Side-chain substitutions in a minibinder against an ArsR family regulator

The starting design was an 89-residue minibinder that laid its first and fourth helices against a mostly helical surface of its target, a bacterial ArsR family transcriptional regulator.

Target sequence: MDADKPICGRLPDSQFVELAVEVFGMLADATRVRIILALRDAGELSVNHLADILDKQPAAVSQHLAKLRLARIVATRQDGQRVFYRLENEHASRLVTDAIFQAEHSLGGTPRHHHASATAETEASA

Starting design: SGELEELADNVYLIAREQAEDAKDDDERDVWEFLRDKAKEVEDKFKAGDEGAREFFKNAMYAFRREAKKKGKFNDFIEDLIKIVLRKIN

Modelled complex:
């Protein structure tokens, strides 16, 4: 046991904690969250397509993509003059998804009495 | 290295996209300046130029100066420069 302190027995190196904080900083923006979700769903999109989906100017979307790209959250594929963006891996998407589930839980996950569970589906239909 | 060459290519593409979407000539000139510098950096890495890393750093400092001179320095440009310089080092 004294050869190495297990990773689970100590906090991560301060370098990795600071890098994780940078990741959270990158994700703490509504437009960048929407970009990540759009890429998760579509797989691959251009700047102009993203701008259309988000109802934003291409220049503004491009600036967000630039930050995500340098953070290695998104990657690019070039096809002639066109650049297509995709998620580098699942980690940023998972973080965003979990944050959304937490937010939905805070709004809709408060237990309510059973009248809603018995008739909730019928009320949604009505 | 391949990582720094990829970084230069990313900076080139970012600058090209920003120049294409620029609202005025000064903004376009600033981003075209960075686009052209990033291309030079990429070419130096491809050629195995040992000075490419230092040239890259100096190109980012020159970009900061150009943006300030044209009155186009903003939070995005500051963030971009900080991220790139951190990755070079």

On the binder's first helix, Ile14 rested against target Ala66 and Leu70, Glu17 hydrogen-bonded to target Ser62 and Tyr85, and Asp21 touched target Ala59. On the fourth, Phe76 covered target Gln63, Ala66 and Lys67. All structures and binding effects described here were computed, not measured. Each mutant was compared with the template, the best design up to that point.

The first mutant changed glutamate 17 to leucine and glutamine 18 to asparagine, and was predicted to impair binding severely. Leucine cannot make the hydrogen bonds of Glu17, and asparagine may fall short of those Gln18 made to target Ser62 and Gln63. No reliable pose was available to check either idea.

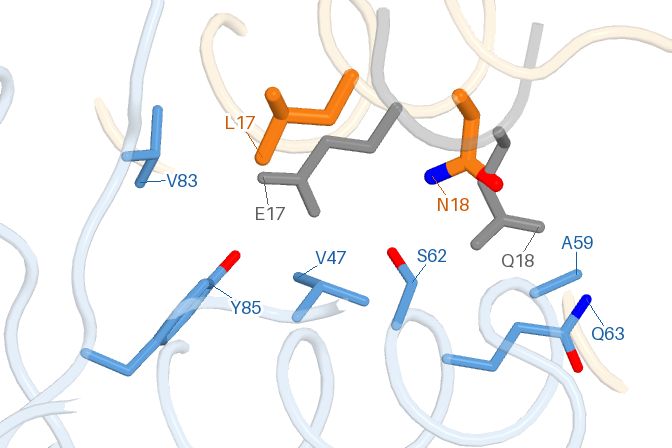
Glutamate 17 to leucine and glutamine 18 to asparagine, with old side chains gray, new ones orange, and target residues, including Ser62, Gln63 and Tyr85, blue. Each close-up shows one of several predicted models, with close polar atoms joined by dashes; the text goes by what most predictions agree on, which may be fewer bonds.

Changing isoleucine 14 to leucine gave a mutant that underperformed in silico. Moving the side chain's branch point may have spoiled the fit against target Ala66 and Leu70 in this template, though the mutant's placement was uncertain.

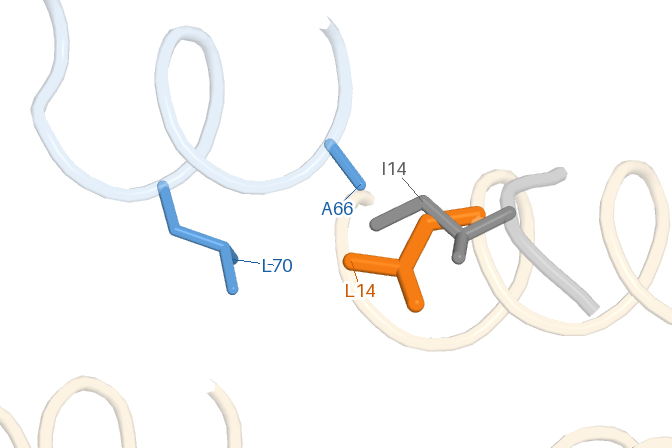
Isoleucine 14 to leucine, beside target Ala66 and Leu70.

Glutamate 6 to aspartate, in the first helix, left predicted binding about the same and was not kept. The shorter acid lost a salt bridge to target Arg72, which suggests that this pairing contributed little.

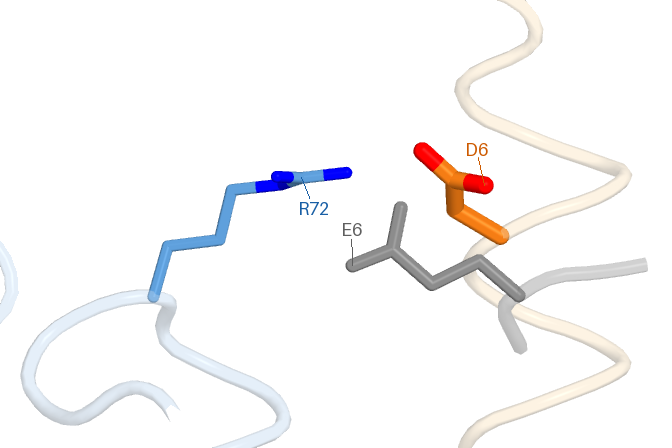
Glutamate 6 to aspartate, beside target Arg72.

Glutamate 17 to isoleucine with phenylalanine 76 to methionine was computed to be highly unfavorable. The pair removed both the carboxylate that engaged target Ser62 and Tyr85 and the ring over target Gln63, Ala66 and Lys67. Either loss could have mattered, and no dependable complex emerged.

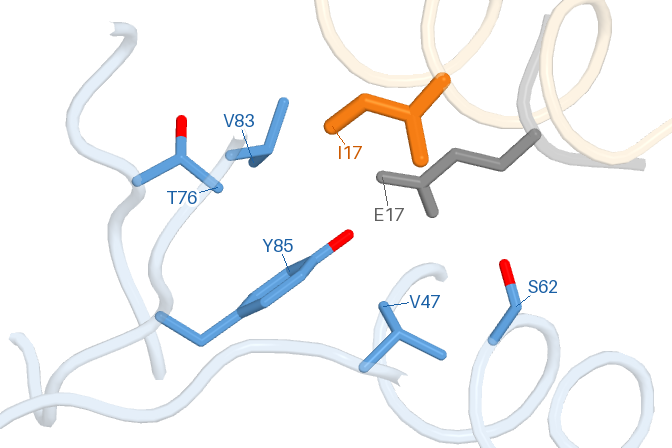
Glutamate 17 to isoleucine, near target Val47, Ser62 and Tyr85.

A mutant combining leucine 7 to phenylalanine with phenylalanine 76 to leucine was expected to be a much weaker binder. Leu7, on the first helix, had only grazed target Leu70. A ring there may have crowded the interface while position 76 lost packing surface, but the pose was too uncertain to tell.

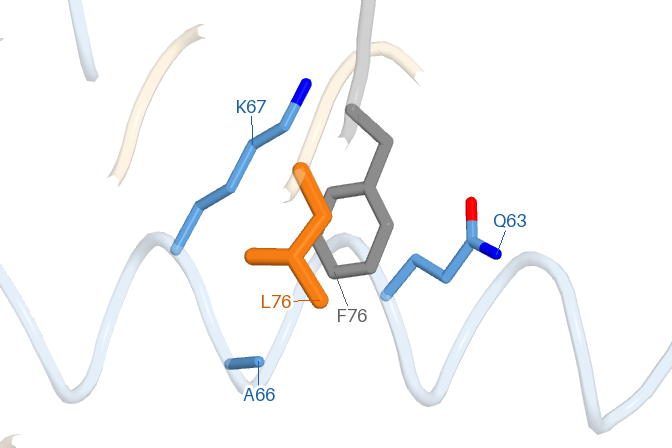
Phenylalanine 76 to leucine, beside target Gln63, Ala66 and Lys67.

Leucine 7 to serine together with isoleucine 14 to glutamine underperformed by a wide margin in silico. No trustworthy pose resulted, but two polar side chains would plausibly be poor partners for the nonpolar patch at target Ala66 and Leu70. The starting design remained the template.

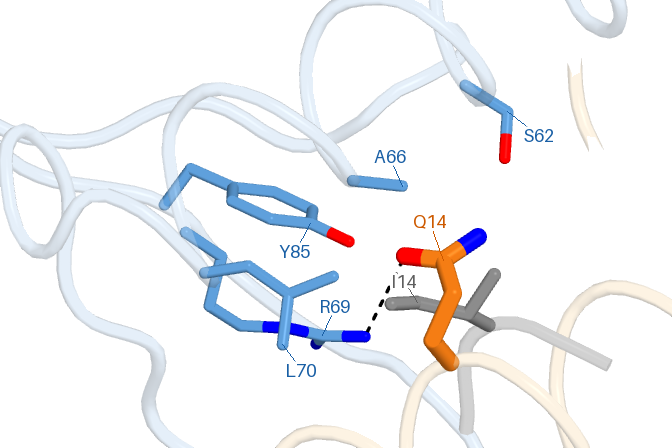
Isoleucine 14 to glutamine, near target Ala66, Arg69 and Leu70.

Aspartate 21 to leucine with phenylalanine 76 to leucine was predicted to improve binding, and this mutant became the template. Leu21 reached target Pro58 as well as Ala59, while Leu76 kept the ring's former partners. Binder Glu6 lost its salt bridge. Replacing a charge beside two nonpolar residues is a likely source of the gain, although that substitution was not tested alone.

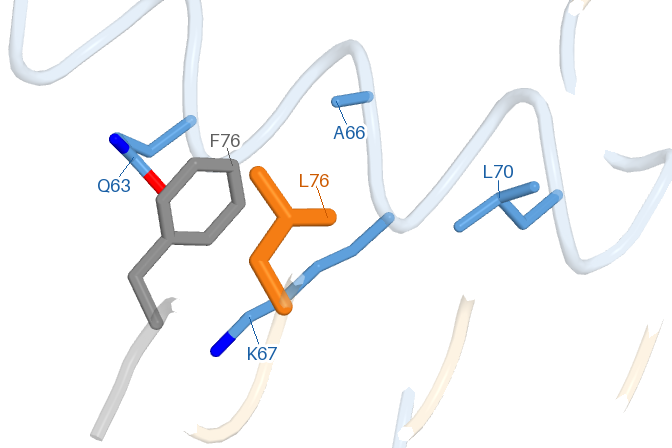
Phenylalanine 76 to leucine, among target Gln63, Ala66, Lys67 and Leu70.

The next mutant, asparagine 10 to threonine plus leucine 21 to phenylalanine, outperformed the template in silico, and both substitutions were carried forward. On the first helix, Thr10 preserved the asparagine's hydrogen bond and packing with target Arg69. Phe21 added target Val47 and Ser62 to the contacts with Pro58 and Ala59. The broad ring probably covered this patch better, though threonine may also have helped.

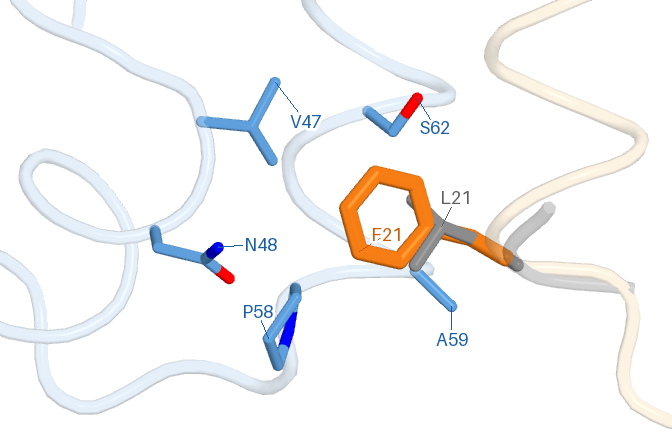
Leucine 21 to phenylalanine, near target Val47, Pro58, Ala59 and Ser62.

Leucine 76 to phenylalanine with aspartate 79 to leucine made no appreciable difference to computed binding, so the template stood. Phe76 met the same target residues as leucine had. Nearby on the fourth helix, Leu79 leaned on target Lys67, which the aspartate had only brushed, but it could offer the lysine no opposite charge.

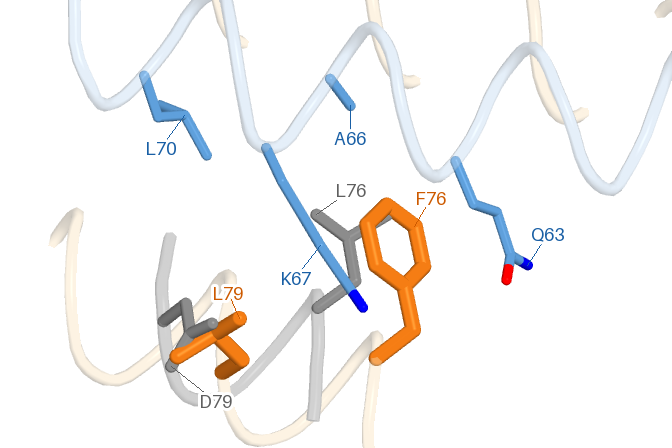
Leucine 76 to phenylalanine and aspartate 79 to leucine, beside target Gln63, Ala66 and Lys67.

Changing arginine 16 to asparagine and glutamate 17 to tyrosine was predicted to impair binding greatly. Position 16 gave up only marginal contact with target Gln78 and Val83. Tyr17 lay against target Val47 and Val83 and hydrogen-bonded to the latter's backbone, but the bonds to target Ser62 and Tyr85 disappeared. The new contacts apparently could not replace the old.

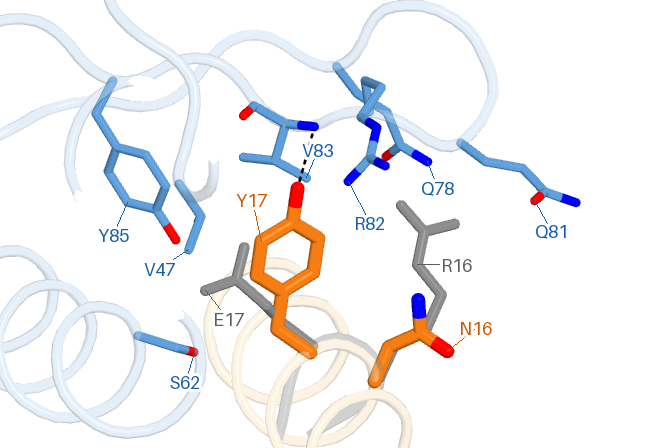
Arginine 16 to asparagine and glutamate 17 to tyrosine, near target Ser62, Gln78, Val83 and Tyr85.

Isoleucine 14 to leucine with glutamate 17 to aspartate was computed to be strongly unfavorable. Where Ile14 had touched target Ala66, Arg69 and Leu70, leucine kept only Ala66. The shorter Asp17 held target Tyr85 but lost Ser62, and binder Asp75 lost a salt bridge to target Lys67. Two conservative substitutions thus seem to have loosened several parts of the interface at once.

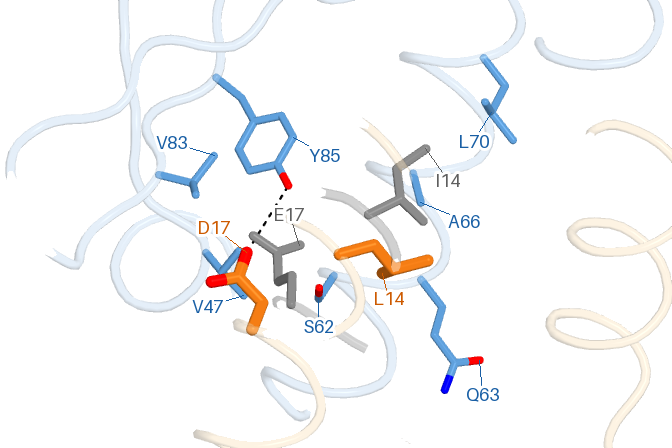
Isoleucine 14 to leucine and glutamate 17 to aspartate, near target Ser62, Ala66, Leu70 and Tyr85.

With phenylalanine 21 to tyrosine and lysine 69 to glutamate, the mutant was expected to bind about as well as the template, which was retained. Tyrosine covered the same target residues as phenylalanine, consistent with the ring being the useful feature. Binder position 69, on the third helix, made no lasting target contact with either charge.

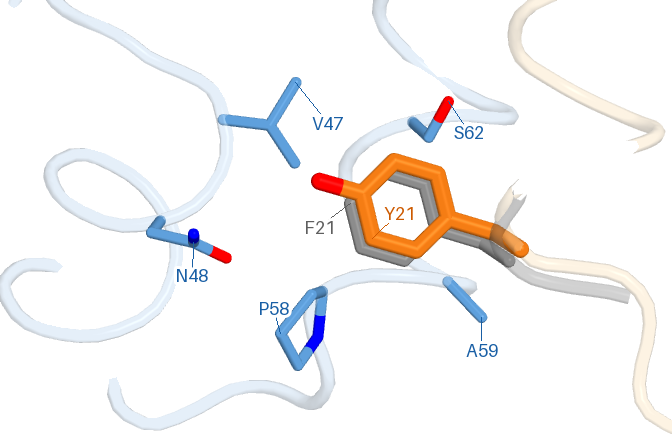
Phenylalanine 21 to tyrosine, near target Val47, Pro58, Ala59 and Ser62.

Leucine 76 to phenylalanine alone was predicted to improve binding and entered the template. Its target partners were still Gln63, Ala66 and Lys67, so the ring may simply have filled the site better. Among several shifts elsewhere, binder Gln18 gained a hydrogen bond to target Gln63, and binder Asp79 a salt bridge to target Lys67. Leucine 79 could not form that bridge, which may explain why the same ring had brought no gain alongside it.

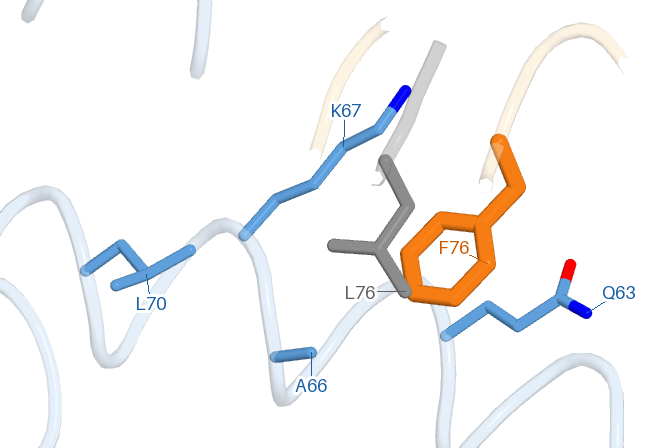
Leucine 76 to phenylalanine, among target Gln63, Ala66, Lys67 and Leu70.

Leucine 7 to valine combined with isoleucine 14 to leucine outperformed the template in silico and replaced it. Val7 settled against target Leu70, while Leu14 moved from Leu70 toward target Gln63 and kept Ala66. Binder Thr10 and Leu13 also gained packing on target Ala66 and Val83, respectively. Both earlier mutants carrying Leu14 had underperformed, so valine may have compensated by covering Leu70, although the template had also changed in the meantime.

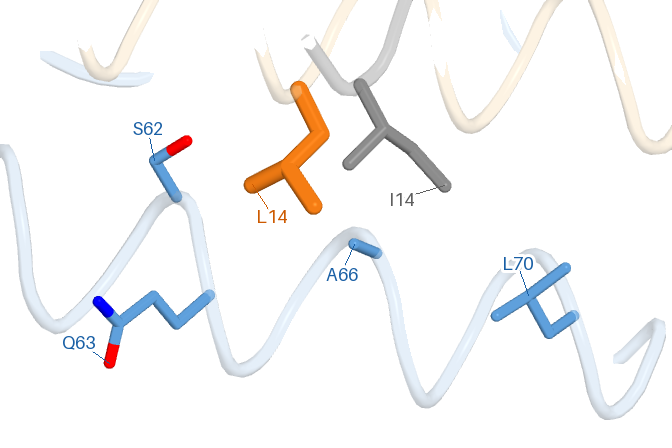
Isoleucine 14 to leucine, beside target Gln63, Ala66 and Leu70.

Glutamate 17 to glycine plus phenylalanine 21 to valine was expected to give a weaker binder. Lacking a side chain, Gly17 lost the hydrogen bonds to target Ser62 and Tyr85. Val21 left target Val47 and Pro58 and scarcely reached Ala59. Both losses plausibly contributed.

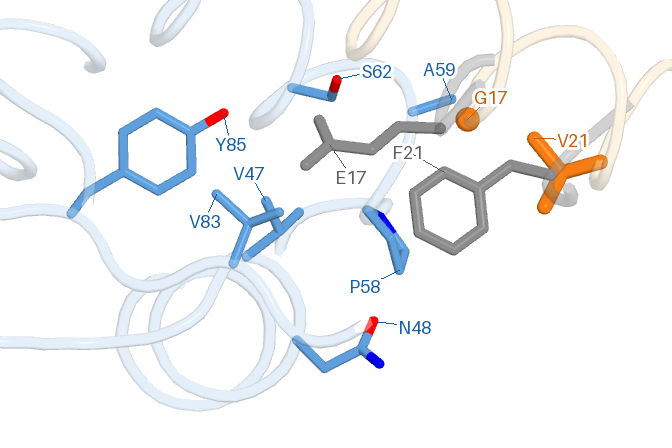
Glutamate 17 to glycine and phenylalanine 21 to valine, near target Val47, Pro58, Ala59, Ser62 and Tyr85.

Glutamate 17 to aspartate with phenylalanine 21 to tyrosine was computed to be roughly neutral and was not adopted. Asp17 kept target Ser62 but lost Tyr85, while Tyr21 stayed on target Pro58 and Ala59 and traded packing on Val47 for a hydrogen bond to Asn48. That bond may have offset the shorter acid, or keeping Ser62, which the earlier Asp17 had lost, may have been enough.

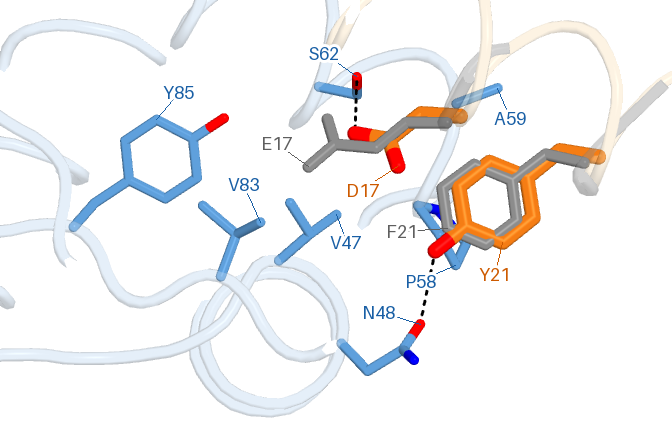
Glutamate 17 to aspartate and phenylalanine 21 to tyrosine, near target Asn48, Pro58, Ser62 and Tyr85.

The best design overall carried leucine 7 to valine, asparagine 10 to threonine, isoleucine 14 to leucine and aspartate 21 to phenylalanine, with the original Phe76 restored. It was expected to be a much stronger binder than the starting design, and its interface was modelled with confidence.

Final design: SGELEEVADTVYLLAREQAEFAKDDDERDVWEFLRDKAKEVEDKFKAGDEGAREFFKNAMYAFRREAKKKGKFNDFIEDLIKIVLRKIN

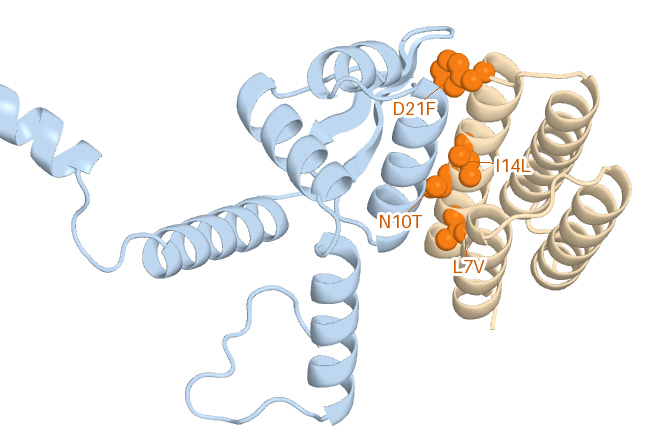
The final complex, with the target pale blue, the binder pale orange and the side chains that differ from the start as orange spheres.

Against this target, the predictions favored a first helix with a polar center between nonpolar contacts. The center was an acid at binder position 17, preferably glutamate to reach both target Ser62 and Tyr85, with Gln18 bonding to target Ser62 and Gln63. On one side, position 21 did best with phenylalanine or tyrosine over target Pro58 and Ala59. On the other, Val7, Thr10 and Leu14 together covered target Ala66, Arg69 and Leu70. On the fourth helix, the predictions favored Phe76 against target Gln63 and Lys67 and an acid at position 79 to pair with that lysine, while the unvaried Ile83 and Lys87 rested on target Leu70. They argued against mutants that removed the acid at 17, put polar residues at both 7 and 14, or placed leucine at 14 without valine at 7.